User: What surface does this 65-residue minibinder cover on its target, a bacterial DUF309 domain-containing protein?

Target: MPESPKPEEVAAWQRRLASQANNRAWSLTENPGRTPEEDEEMLHAAHAAMYFWNIVGDRNNKAHAAQLVAHVYARLGLPGPASHYFAKSEPVFFADSAEPWEKALAHAVAAGVAAARQDSPAHQAHYRKAVERVAALPDPEERSILEATLRVLPVPGTHGARDDSGPGTHG

Starting binder: SEQAEKDYKAVEKDKPEIMEKVEEKIREFMAEEGVDDEDVIQEMIQEANEYMEKDFNELLDYERS

Backbone model:
Amino acid sequence: MPESPKPEEVAAWQRRLASQANNRAWSLTENPGRTPEEDEEMLHAAHAAMYFWNIVGDRNNKAHAAQLVAHVYARLGLPGPASHYFAKSEPVFFADSAEPWEKALAHAVAAGVAAARQDSPAHQAHYRKAVERVAALPDPEERSILEATLRVLPVPGTHGARDDSGPGTHG
Amino acid sequence: SEQAEKDYKAVEKDKPEIMEKVEEKIREFMAEEGVDDEDVIQEMIQEANEYMEKDFNELLDYERS
């Protein structure tokens, strides 16, 4: 008969659940052919990862989990939730002590959140910064991972950049 | 605003589904590990529900502001 698990064993299980859910959610964010069921799975996995990291994770894990949830909500077109969760991650990843790849990822996610709320100036500024920071990363594996994230973001300038449908009174 | 109403309704709809999914993941993992102590499983589910209820309340309050 199995006995009650030790706290260390429970924590190890929760870390595994956090990692599995985190990886599943990120993988789904990069699938452009998601079905509605996969959209739901993506959101569910992101929240599950966030819960488990809040139980067993360090400050950095918790911030990454919130950032993933923000990214997912932005992909689903829900800017309120996206902004709410991004704000939870922002102090960690825009701090001077954050790793270069973490700052790059934070700008990428910020761009997606800004796009979801139709904030074109913020979308453009963050997107440009993300591209610049990814290009500057010395580790090619980090560059490849973050390029996959950039690939799913709306490209700035596709929204209202040219207006040839309203000749208007000004001209 | 209309977007805030859509966000609120979407979160309200998704909340019970997300909480149920977390429960499913806990049970699924515990079964894989051979742990069938229902008291332990229920304690983990209760902790998850308490955290998620608080988290969703914060989010829904944000959406109403």

Model: Its two helices cover a mostly helical surface, from target W13 and L17, across H44, A48 and F52, to P81, H84 and Y85. The structures and every effect on binding described here come from computation, not experiment.

User: What does K21Y do in the binder's first helix?

Model: It ranks higher and becomes the incumbent, the design that further changes build on. The lysine rests against target H44, while tyrosine also reaches E41, A45 and A48. Its broad ring probably covers this helix face better than a thin, flexible chain.

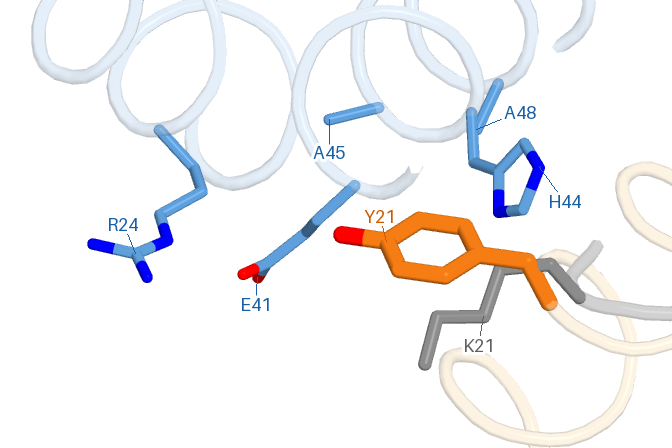
K21Y beside target R24, E41, H44, A45 and A48, with the old side chain gray, the new one orange and target residues blue. In every panel, a dashed line is a polar contact in that particular model; a bond that most other predictions lack is treated as absent in the text.

User: And E47I, in the second helix?

Model: The ranking holds steady, so E47 stays. Isoleucine keeps the glutamate's contact with target I55 but cannot hydrogen-bond to Q14, suggesting that bond contributes little.

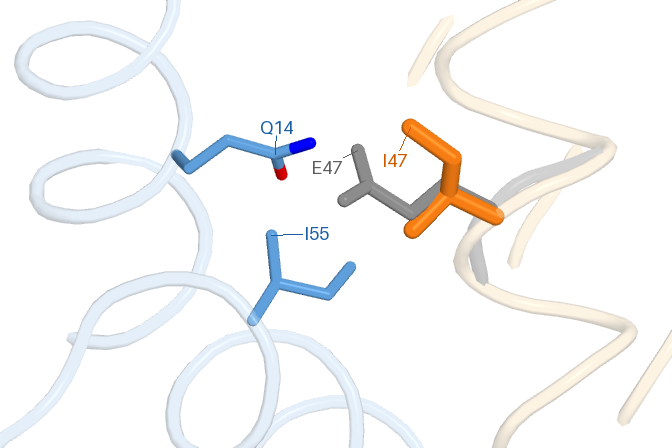
E47I with target Q14 and I55.

User: How does F29L fare in the first helix?

Model: It ranks about level and is not kept. Leucine still meets target W13, R16 and L17 but misses Q20, and binder E32 gains a salt bridge to target R16. A smaller hydrophobic side chain seems adequate here.

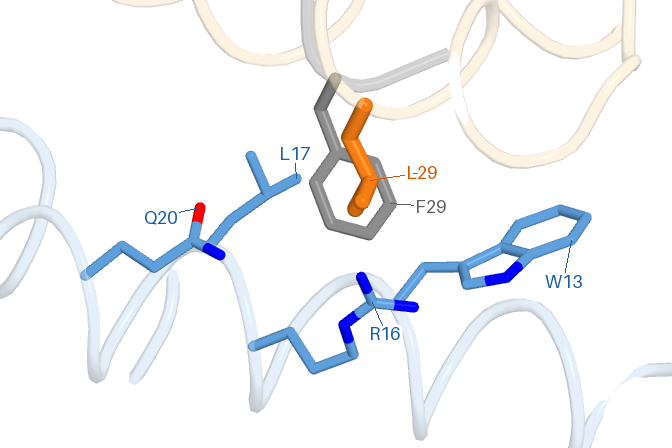
F29L with target W13, R16, L17 and Q20.

User: What about A10N, earlier in that helix?

Model: This round is roughly a tie, and the incumbent stands. Alanine sits against target L78, whereas the polar asparagine finds no lasting partner. That small nonpolar contact appears dispensable.

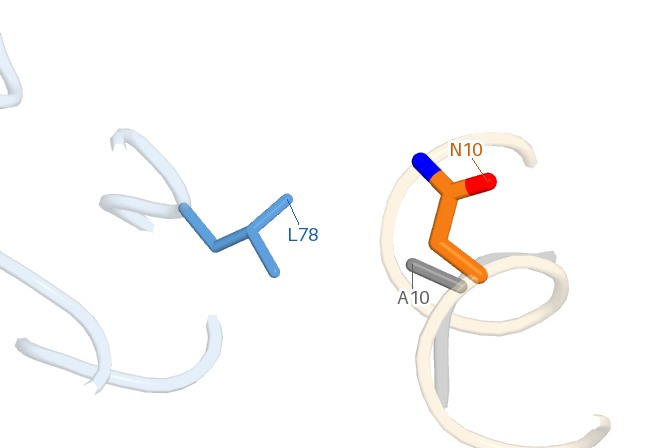
A10N with target L78.

User: And Q3V, near the binder's amino terminus?

Model: It ranks much the same, so Q3 remains. Glutamine lies against P79 in a target loop, which the shorter valine only grazes. This edge of the interface seems tolerant.

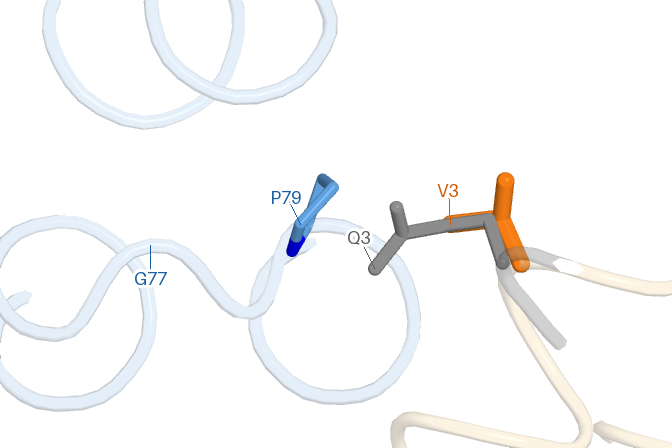
Q3V with target G77 and P79.

User: What happens when E47K reverses a charge?

Model: The rank hardly moves, and glutamate stays. Like isoleucine, lysine keeps the contact with target I55 and loses the hydrogen bond to Q14. Charge apparently matters little at this position.

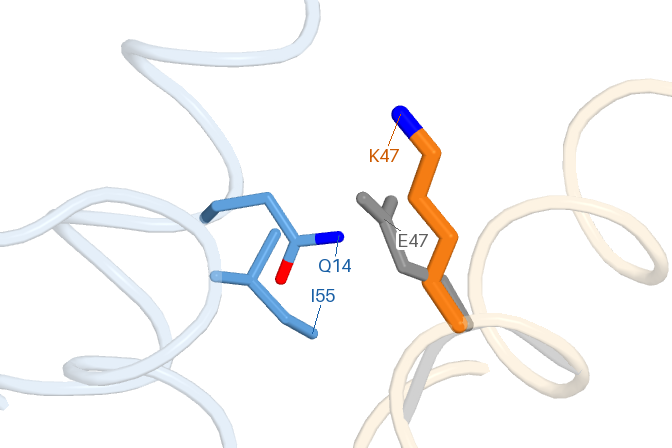
E47K with target Q14 and I55.

User: How about Y62N, near the end of the second helix?

Model: It ranks alongside the incumbent and is set aside. The tyrosine's packing against target G80 and H84 gives way to a hydrogen bond from asparagine to H84, which binder E58 now touches too. These gains may offset the missing ring.

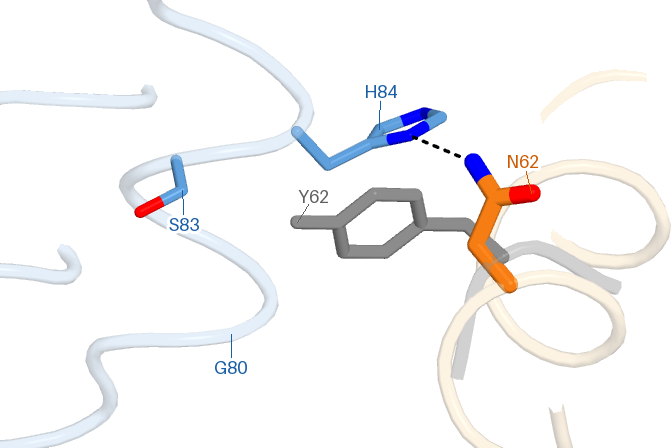
Y62N with target G80, S83 and H84.

User: What does D7I do in the first helix?

Model: There is no clear shift in rank, so D7 stays. Aspartate contacts target L78 and P81 and hydrogen-bonds to the G80 backbone, while isoleucine retains only P81. The contacts do not clearly explain why this loss is tolerated.

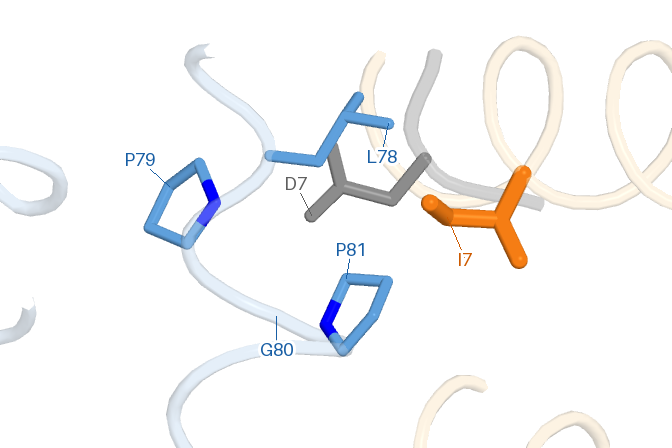
D7I with target L78, P79, G80 and P81.

User: And Y51L, in the binder's second helix?

Model: It comes out about even and is not adopted. The tyrosine touches target N54 and I55 and hydrogen-bonds to the N54 backbone. Leucine gives up the bond but contacts both residues and the target's own Y51, so nonpolar packing may suffice.

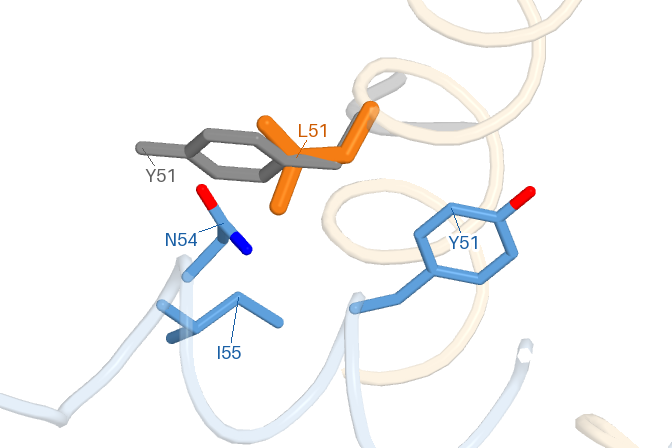
Binder Y51L with target Y51, N54 and I55.

User: What about M44L, in the same helix?

Model: The ranking is essentially unchanged, and methionine remains. A contact with target V10 is traded for one with Q14, plausibly an even exchange between similarly sized hydrophobic side chains.

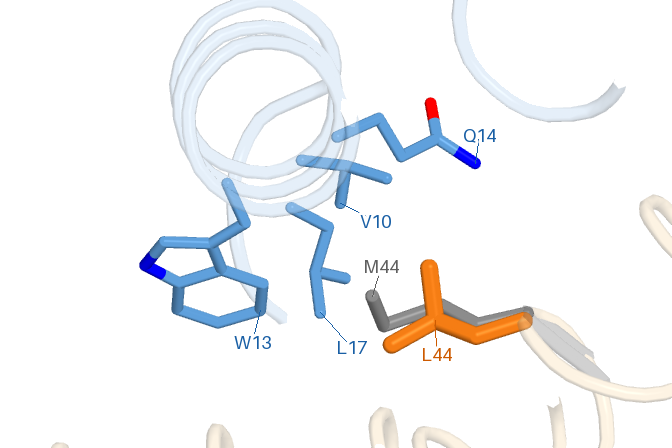
M44L with target V10, W13, Q14 and L17.

User: And A48V, one turn along?

Model: It ranks neither clearly higher nor lower, so alanine stays. Alanine only brushes target Y51 and I55, while valine settles against target Y51 and F52. Binder V22 loses its own contact with F52, however, which may cancel the gain.

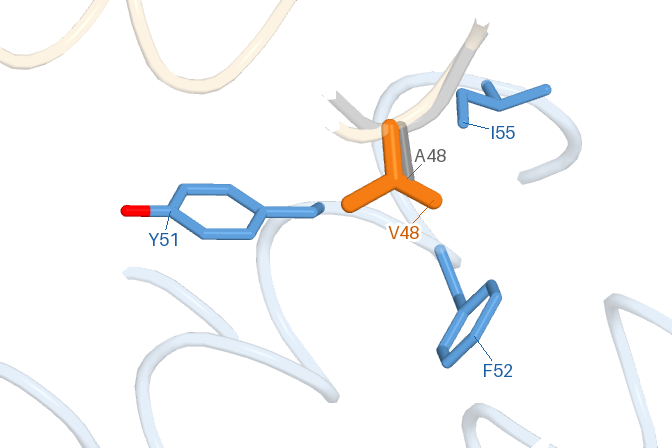
Binder A48V with target Y51, F52 and I55.

User: How does I18S fare in the first helix?

Model: This variant ranks higher, and the new incumbent carries both K21Y and I18S. Isoleucine presses against target H44, H47 and Y51, whereas serine only skims L43, H44 and H47. Meanwhile, binder D14 gains a hydrogen bond to target H44, binder E17 packs against that histidine, and binder Q3 bonds to the target's G77 backbone, although some second-helix contacts disappear. Removing bulk may let neighbouring polar residues settle around the histidine.

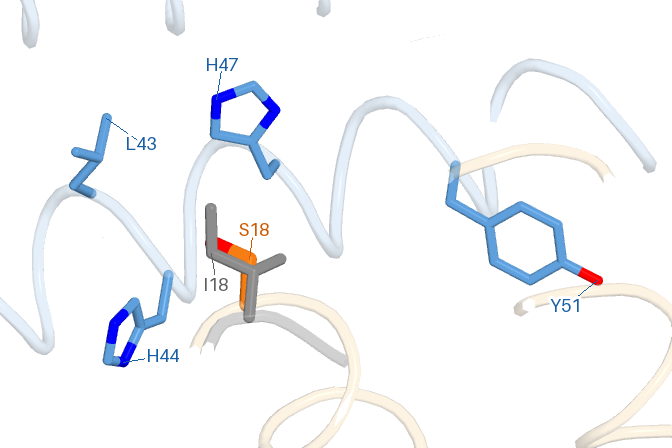
I18S with target L43, H44, H47 and Y51.

User: What does N57S do in the second helix?

Model: It ranks about level with the new incumbent and is dropped. Neither side chain makes sustained contact with the target, which fits the lack of effect.

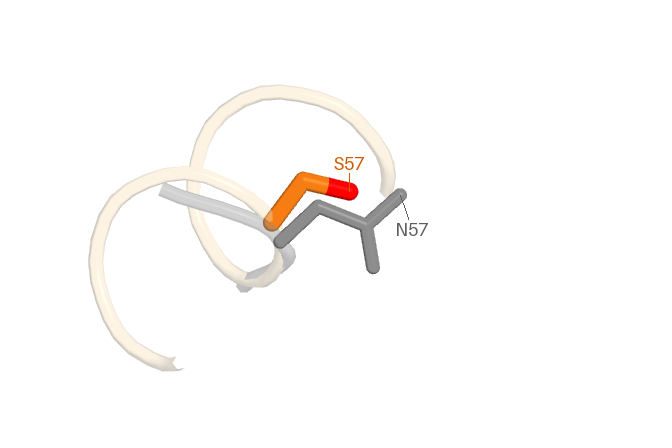
N57S, with no target residue near enough to draw.

User: And E63L, near the binder's carboxyl terminus?

Model: The round is close to a draw, so E63 stays. Both side chains lie against target G80 and P81, suggesting this contact does not depend on charge. Binder Y62 loses touch with target G80 at no evident cost.

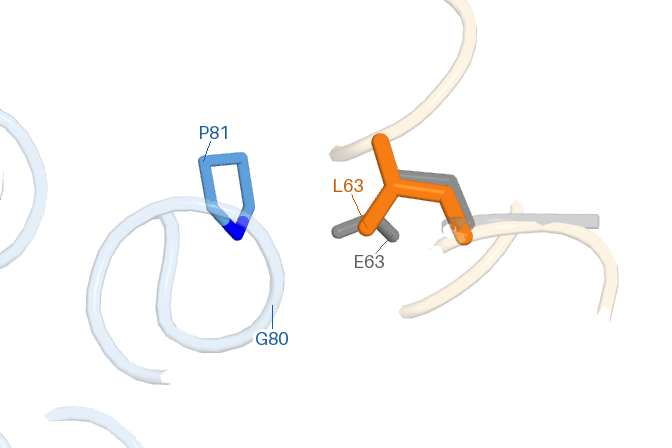
E63L with target G80 and P81.

User: What about V11W, in the first helix?

Model: It ranks lower, and valine is retained. Valine nestles against target P81, but tryptophan finds no stable contact. Binder Q3 also loses target G77 and P79, and binder D7 loses target L78. The large ring probably fits poorly and shifts this end of the helix away from the loop, and a new hydrogen bond from binder S18 to target H44 apparently cannot compensate.

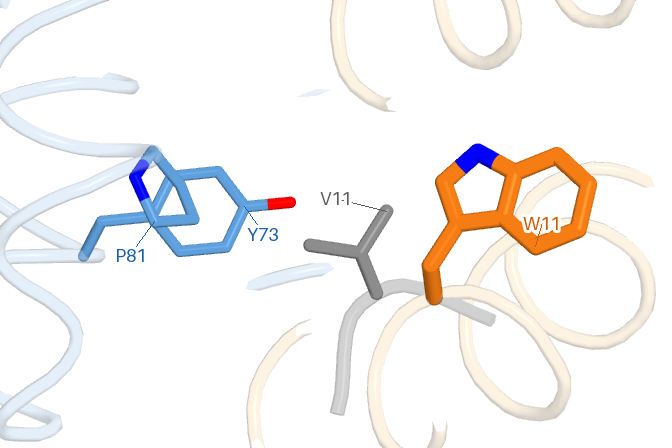
V11W with target Y73 and P81.

User: And E47V, in the second helix?

Model: Its rank is about the same, leaving the incumbent in place. In this background glutamate only grazes target Q14, Y51 and I55, and valine just brushes the latter two. As with isoleucine and lysine, the position seems to make little difference.

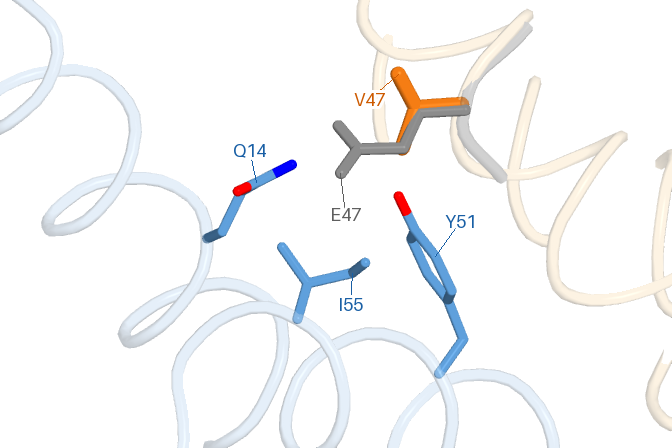
E47V with target Q14, Y51 and I55.

User: Which design ranks highest overall?

Model: The one combining K21Y and I18S. It ranks far higher than the start, and its interface is predicted with confidence.

Final binder: SEQAEKDYKAVEKDKPESMEYVEEKIREFMAEEGVDDEDVIQEMIQEANEYMEKDFNELLDYERS

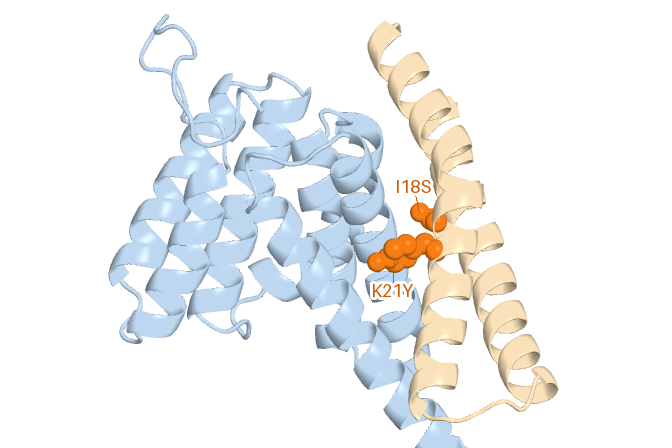
The whole final complex, with the target pale blue, the binder pale orange and the side chains from I18S and K21Y as orange spheres.

User: So what does this target want from a binder?

Model: The predictions favor a good fit around target H44: a broad aromatic ring at binder position 21, as tyrosine provides, and a small polar residue such as serine at 18, which seems to leave room for binder D14 and E17. They also favor compact valine at 11, against target P81.

The rest of the modelled interface includes hydrophobic binder F29, M30 and V35 around target W13, binder V22 and I26 on target F52, and binder L59 against target P81, H84 and Y85. Acidic binder E33 and E58 pair with target R16 and K88. Of these binder positions only 29 is varied, and it accepts leucine, so the importance of the others is inferred from contacts alone.

Binder positions 3, 7, 10, 44, 47, 48, 51, 57, 62 and 63 tolerate the individual changes tried, without predicted benefit. The predictions argue against tryptophan's bulk at 11, against isoleucine at 18, and against assuming that a more hydrophobic side chain, or one that touches more of the target, will rank higher.